# Minibinder design against a Cryptodira NAD(P)(+)--arginine ADP-ribosyltransferase

Target sequence: MLRPLLIPVMCICLPTWLGTAQAQHVHNLSMVPDAFDDQYIGCVEVMDVIAPELLEVEMSDSSLFSMVWKTAIEKWKDMKTKVSLPGGFGDEHGQAIIAYSDKYKYNNEVFQRIFNEAVRGAGTSQADYMANFQFKALHYYLTRALQLLQGRCEVTHHTPVYQRVSDAVHWSKDDLLRFGYFASLSMKKEKAKRFDTATLFTVHTCFGVHIRSFSHFPDHEEVLIPVHEMFSVFPGTNSSSYVLRSTNRTCSHFNCAYLGKKKNQTCIDNSGGVAFPREMSPSLFGGSVILTHVAALKLFAGF

Starting binder, 71 residues: SLLEKLKLILKAFFDNFDDNGIFFPPDEFRILERIFKRYRKEFKDNPELKKEFIDLFNKFFGKYLKKKKKK

Backbone model:
């Protein structure tokens, strides 16, 4: 099975990535419209009832995810005594950041990469998100954690953060872009320039959060940039460097998708609290009458 | 209130399957079962909450259960 790695400048990931297909692709820097970019505007209270149970179900369905999250639970016990936390920040928010920061290999897999690939492609439709995205609880808690920890743009924007990408980057002067996943960049330029053939991105983020206090790797000085932050692209000092500057705006095609709201074809700016008409797929569940009946009986017996 | 949140959750799960009232069971029912277990004390301590939850479930899925009787 081949999984495409989806990073904002995905050209880095393709030349040697898949073991069976090593073709390098040139992709435009883009808004990544198929990313799952939900900001949960207006549904946090309901999602707070769902998310703990959703987390347990998703952990039970993936031994890798369960191992990563259980490790984060243990690490959070000590870390939470050493940080100052805003109101509304709970254990699951801290655990989500720790889990995201996990770059160790487990059976030759790196969880952060698997999660980011999944996020970048989980938003083709609300139905696809519901059926195929395996990390809905982590996405919720991580999005909320960044919302609760974000600082003021004028402060955050001052500290550039860095990422190296492959050399086949195409962009337009007037184009906006988003990362389309939770992007981990470093305040330490040397972490980004390890490879001579890489294109360097210097990023000035407004919504990025310095996660050192919540990270498996505090010395990396990581800044975590949300899925939905919008950037303008500028040339850097040479042909292998670019500058991304935050527009101080966000947009999302999804809002409260777990609760049935459909994907908007327009990326909705700011407070996506506007209610959208709901639409259900008429053909997806045909032939399940007997199974659904049995499941309903089991639910009532549990009462 | 917890009842209002549970009503929204149940409605959302109904809206996530086709208009025939057929429910695609694995994940949504697993979540509902876990929510019931998590709030079991509240349901036990508030029989009206339990009745409202059961009534809502039957409202959304009751016509579906009637189809079984015709077999």

All structures and binding outcomes here came from prediction rather than measurement.

## Helix 2 and nearby positions

The first step was I9L+E28R+F36Q. Binder I9 lay against target V46, V49 and I50, E28 grazed target M130, and F36 rested on target F303. The replacements were predicted to render the binder less potent, so the starting design remained the parent sequence. R28 hydrogen-bonded to the target backbone at Y258, and Q36 at L299 and G302. However, L9 lost target V49, and in the shifted pose binder N16 lost its hydrogen bond to target Q126. These losses may have outweighed the gains.

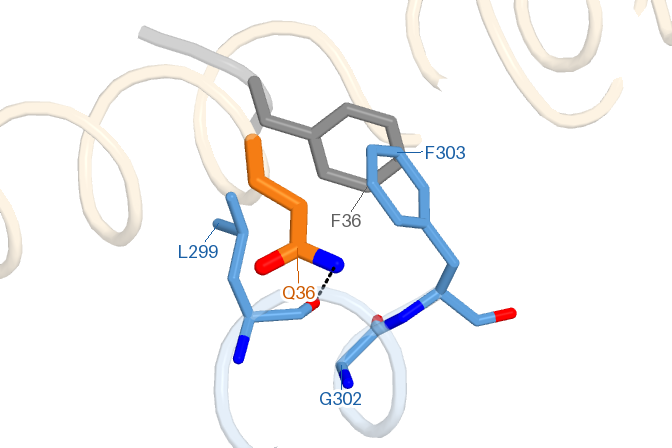
F36Q beside target L299, G302 and F303, with the old side chain gray, the new one orange and target residues blue. Dashes in these pictures mark polar contacts in a single prediction; a bond that most other predictions lack is treated as absent in the text.

In R34K+F36V+L65S, binder R34 had been salt-bridged to target E53, F36 had touched target F303, and L65 had lain on target H293 and A296. Predicted binding deteriorated versus the parent sequence. K34 paired with target E56 instead, V36 touched target L299 and F303, and S65 made no lasting contact. Both the moved salt bridge and the lost leucine packing could have contributed.

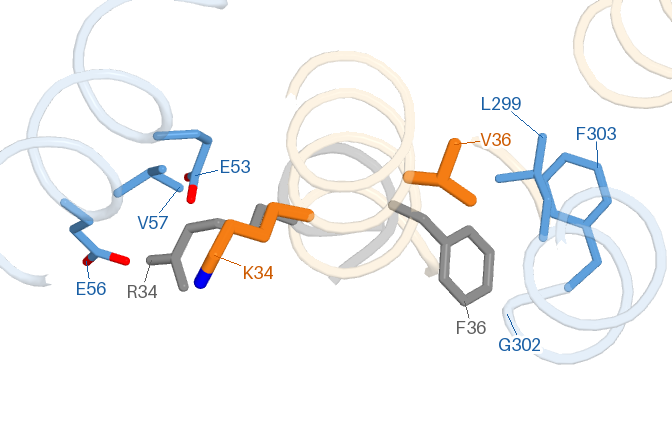
R34K and F36V with target E53, E56, L299 and F303.

Next came F14M+D15L+R30A. Binder F14 had no stable contact and D15 only brushed target M280, while R30 met target V57, S60 and D61, the last through a salt bridge. With these replacements, the modelled complex seemed far more loosely bound, and the binder could not be placed reliably. Alanine cannot make the arginine's polar contacts, but the helix 1 replacements may also have mattered.

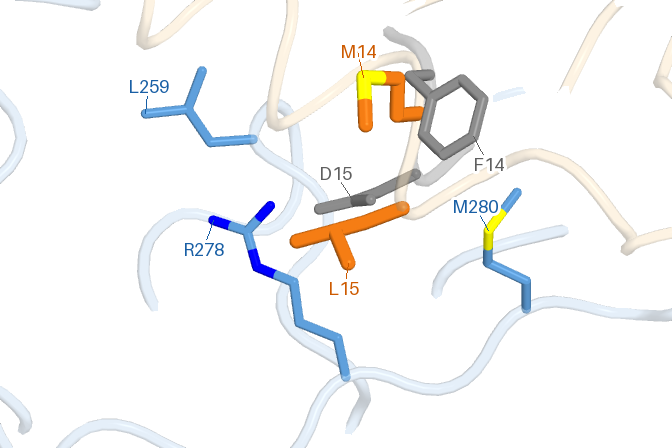
D15L and F14M, overlaid on the parent pose, near target L259, R278 and M280.

I31H replaced a binder isoleucine nestled against target E53, L54 and V57. It was predicted to render the binder far less potent, and no dependable pose emerged. A polar, flat ring probably fitted poorly where an aliphatic side chain had met leucine and valine.

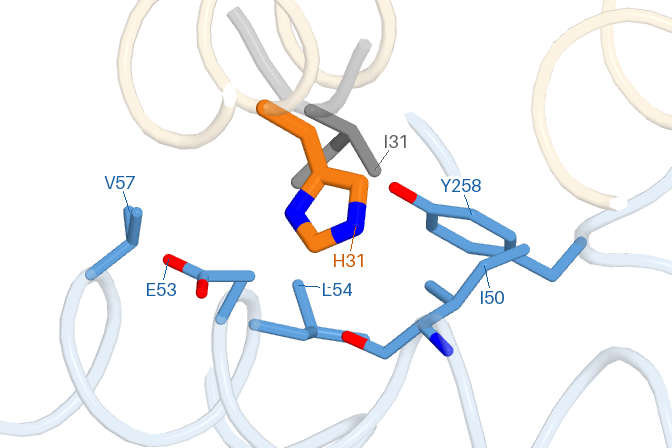
I31H among target I50, E53, L54 and V57.

E28D+R34K+F36I revisited the binder residues facing target M130, E53 and F303, respectively. Computed binding deteriorated versus the parent sequence. D28 only skimmed target M130 and Y258, K34 again switched to target E56, and I36 touched target L299 and F303. The recurring pattern suggested a preference for R34, F36 or both, without separating them.

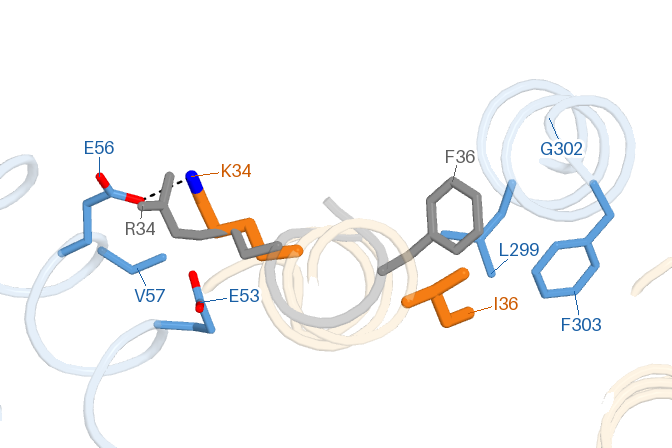
R34K and F36I with target E53, E56, L299 and F303.

R34V changed only the binder arginine that lay along target E53 and E56 and paired with E53. With it, the predicted complex seemed far more loosely bound and lacked a reliable pose. Short, uncharged valine cannot pair with either glutamate, so this acidic patch probably needed a long, positive side chain.

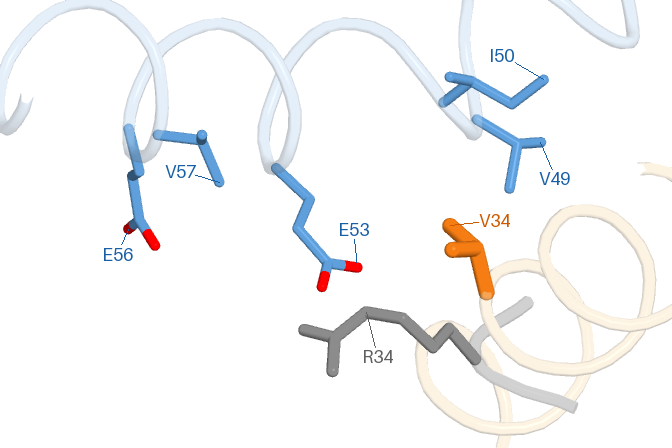
R34V near target E53, E56 and V57.

## Helix 1 and the adjoining face of helix 2

K11R replaced a binder lysine at the fringe of the interface, just reaching target R278. It rendered the binder neither more nor less potent in the prediction and was not kept. R11 held no lasting contact, and the shifted pose gained some packing while losing some. Exchanging positive residues at so peripheral a site probably mattered little.

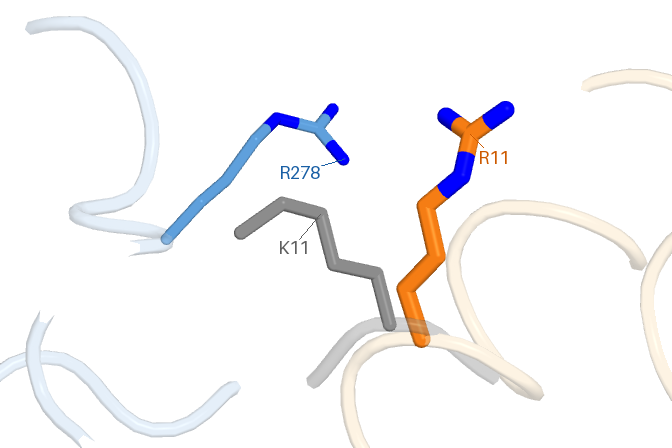
K11R near target R278.

E28I+R30Q+I31R altered binder E28 beside target M130, R30 opposite target V57, S60 and D61, and I31 against target E53, L54 and V57. Predicted binding deteriorated sharply versus the parent sequence, leaving no trustworthy pose. As with histidine, a large polar residue at binder position 31 was a plausible cause, though not isolated here.

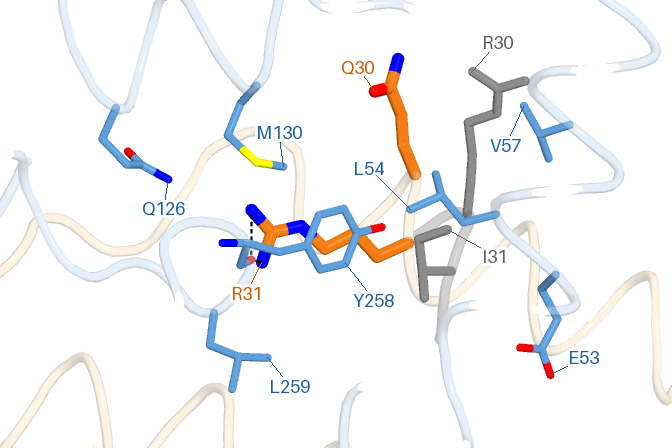
I31R and R30Q with target E53, L54, V57 and Y258.

N16Q lengthened a binder amide that hydrogen-bonded to target Q126 and the backbone of target Y258. With N16Q, the modelled complex seemed more tightly bound, and this variant became the parent sequence. Q16 kept both bonds and added packing on target G260 as the pose shifted. The extra methylene probably let it settle against the loop without giving up either partner.

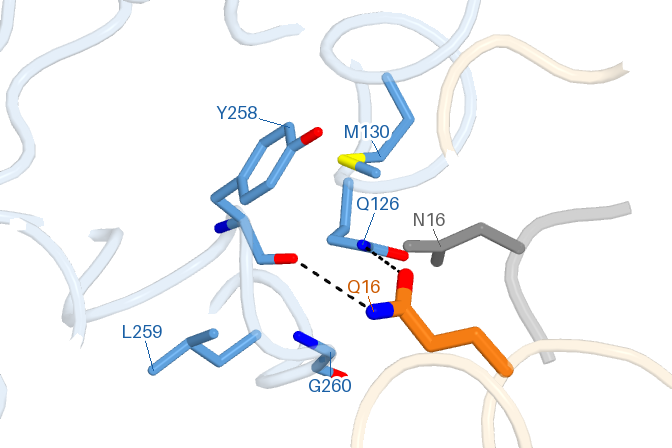
N16Q, with the two binders superposed, beside target Q126, Y258 and G260.

In K5E+I9L+E28D, binder K5 had lain on target E45 and V49, I9 on target V46, V49 and I50, and E28, in this parent, on target M130. The set was predicted to render the binder far less potent, with no reliable placement. E5 may have been repelled by target E45, though L9 and D28 had also each appeared in a variant predicted to be weaker.

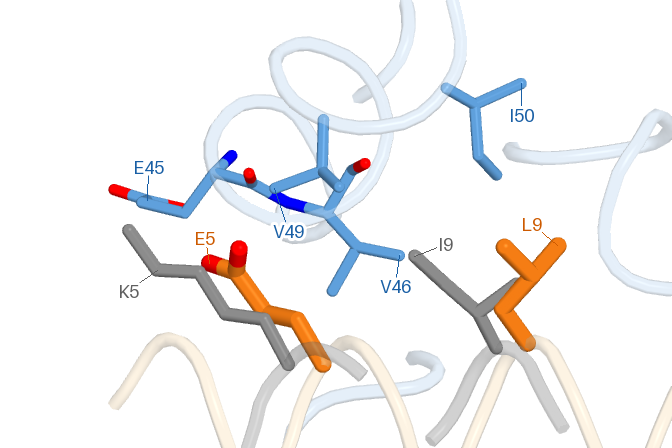
I9L and K5E, overlaid on the parent pose, near target E45, V46, V49 and I50.

## Around target E53

K5M+R30Y+R34P replaced three basic binder residues: K5 beside target E45 and V49, R30 paired with target D61, and R34 paired with target E53. Computed binding deteriorated greatly versus the parent sequence, and the pose was uncertain. Neither salt bridge could survive, and proline probably also disrupted helix 2.

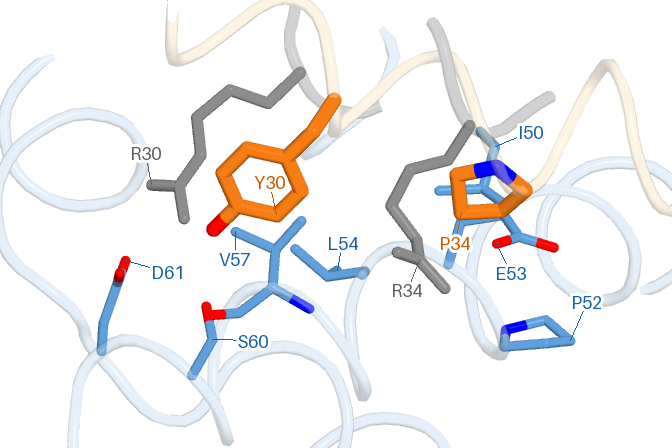
R30Y and R34P, overlaid on the parent pose, near target E53, V57, S60 and D61.

R34N+I35H+Y39F changed binder R34, the partner of target E53, along with I35, which grazed that glutamate, and Y39, which rested on target V49. With this set, the predicted complex seemed far more loosely bound and had no dependable pose. Losing the charge at binder position 34 could have sufficed, as R34V suggested, so the other two replacements could not be judged.

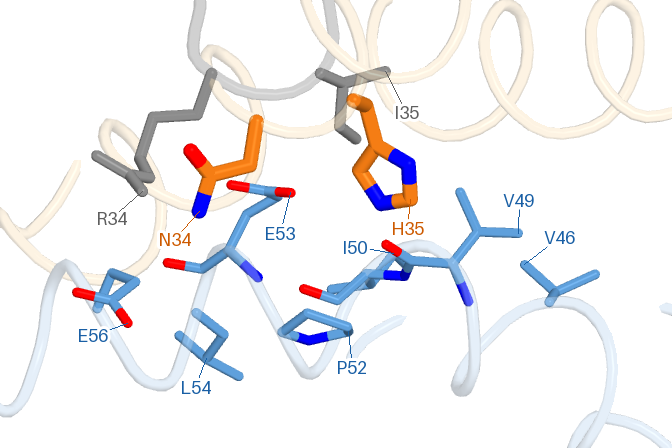
R34N and I35H, overlaid on the parent pose, near target V49, I50, E53 and E56.

In F17M+P26K+R38K, binder F17 and P26 had no stable contacts in the parent, while R38 formed a salt bridge with target E53. The replacements were predicted to render the binder more potent, and all three were carried forward. K38 kept the bridge, while M17 and K26 made no lasting contact. In the shifted pose, binder E28 hydrogen-bonded to target Y258, binder E33 reached target L299, and binder F43 reached target F303. The benefit may have been indirect, and no single replacement could be credited.

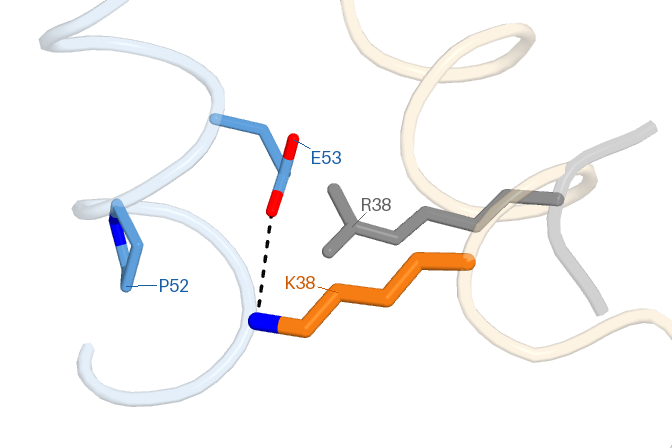
R38K, with the two binders superposed, beside target P52 and E53.

## The target's Y258 loop and neighbouring helices

Q16L+F24L+F53W replaced binder Q16, hydrogen-bonded to target Q126 and Y258, F24, which brushed target M130, and F53, which lay on target F300 and F303. Predicted binding deteriorated sharply versus the parent sequence. L16 lost both bonds and only skimmed the target, L24 grazed target V289, and W53 exchanged target F303 for A296. Binder E28 also lost its bond to target Y258. The missing polar anchors were the likeliest cause, though Q16L was not tried alone.

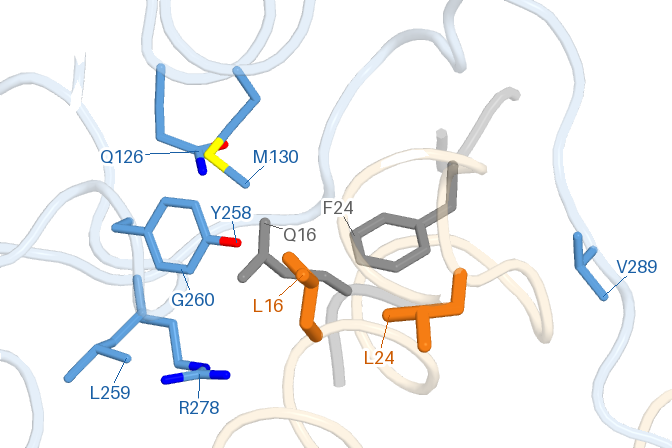
Q16L and F24L with target Q126, M130, Y258, G260 and V289.

In K5V+A12S+R30K, binder K5 had touched target E45 and V49, A12 had touched target L259, and R30 had met target V57, S60 and D61. With these replacements, the modelled complex seemed more tightly bound, and the variant became the parent sequence. V5 additionally covered target V46, which binder L8 no longer touched. S12 stayed on target L259 and hydrogen-bonded to its backbone. K30 kept only target V57, so the D61 salt bridge was apparently dispensable here. The valine's packing and the serine's bond may both have helped.

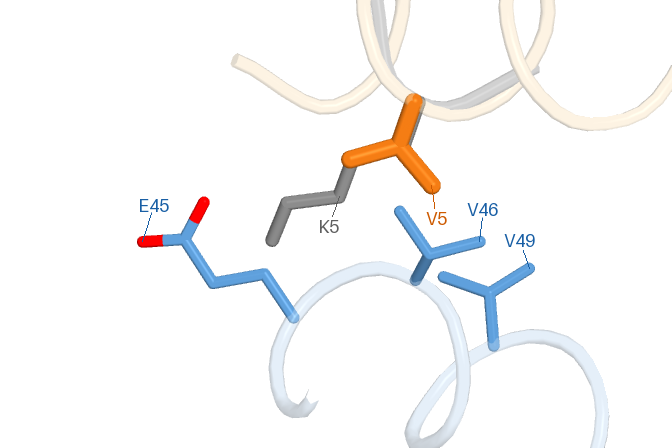
K5V against target E45, V46 and V49.

L10I+F24V+I31V changed binder L10, which had no stable contact, F24, at the edge of target M130, and I31, which lay on target L54 and V57. The set rendered the binder neither more nor less potent in the prediction and was not kept. I10 and V24 made no lasting contact, while V31 touched target E53, L54 and V57. Valine probably preserved the aliphatic fit that histidine and arginine could not offer.

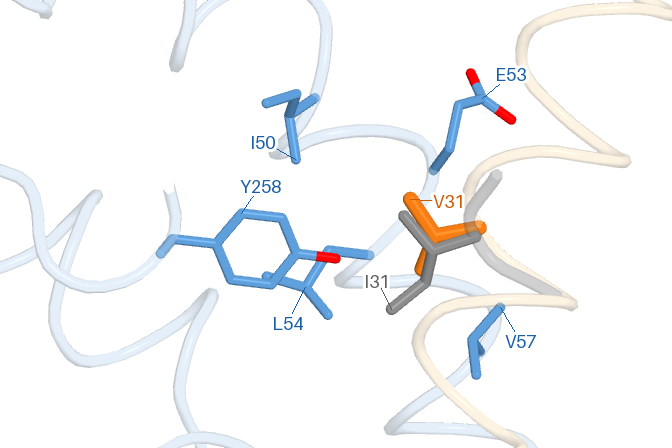
I31V among target I50, E53, L54 and V57.

## The whole interface

The best design carried K5V+A12S+N16Q+F17M+P26K+R30K+R38K. It was predicted to bind far better than the starting binder, with a confidently modelled interface.

Final binder: SLLEVLKLILKSFFDQMDDNGIFFPKDEFKILERIFKKYRKEFKDNPELKKEFIDLFNKFFGKYLKKKKKK

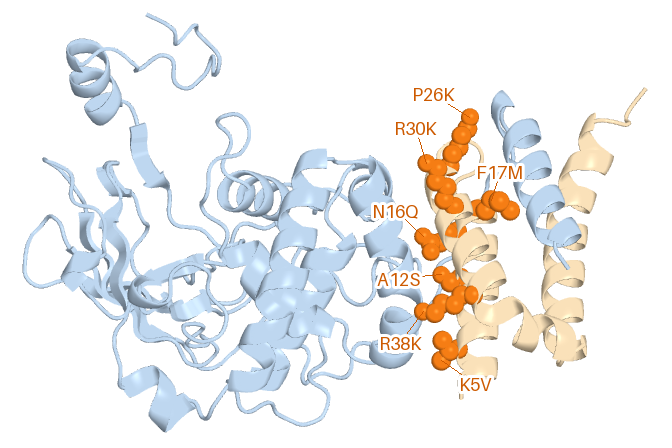
The final complex, with the target pale blue, the binder pale orange and side chains that differ from the start as orange spheres.

The clearest preferences in the predictions came from single replacements. They favored arginine at binder position 34 facing target E53, a compact aliphatic residue at 31 against target L54 and V57, and glutamine at 16 bridging target Q126 and the Y258 backbone.

Less directly, they favored binder V5 and I9 over the nonpolar patch of target V46, V49 and I50, and a small hydrogen-bonding residue at 12 beside target L259. Lysines at binder positions 30 and 38 were compatible with stronger predicted binding. Binder F36, F43, F53, F57 and F61 supplied aromatic packing along the target stretch from H293 to F303, though most were never varied.

The predictions argued most firmly against removing the positive charge at binder position 34 or putting a bulky polar residue at 31. On evidence from combined replacements only, they also disfavored leucine at 16, an acid at 5 and smaller side chains in place of F36.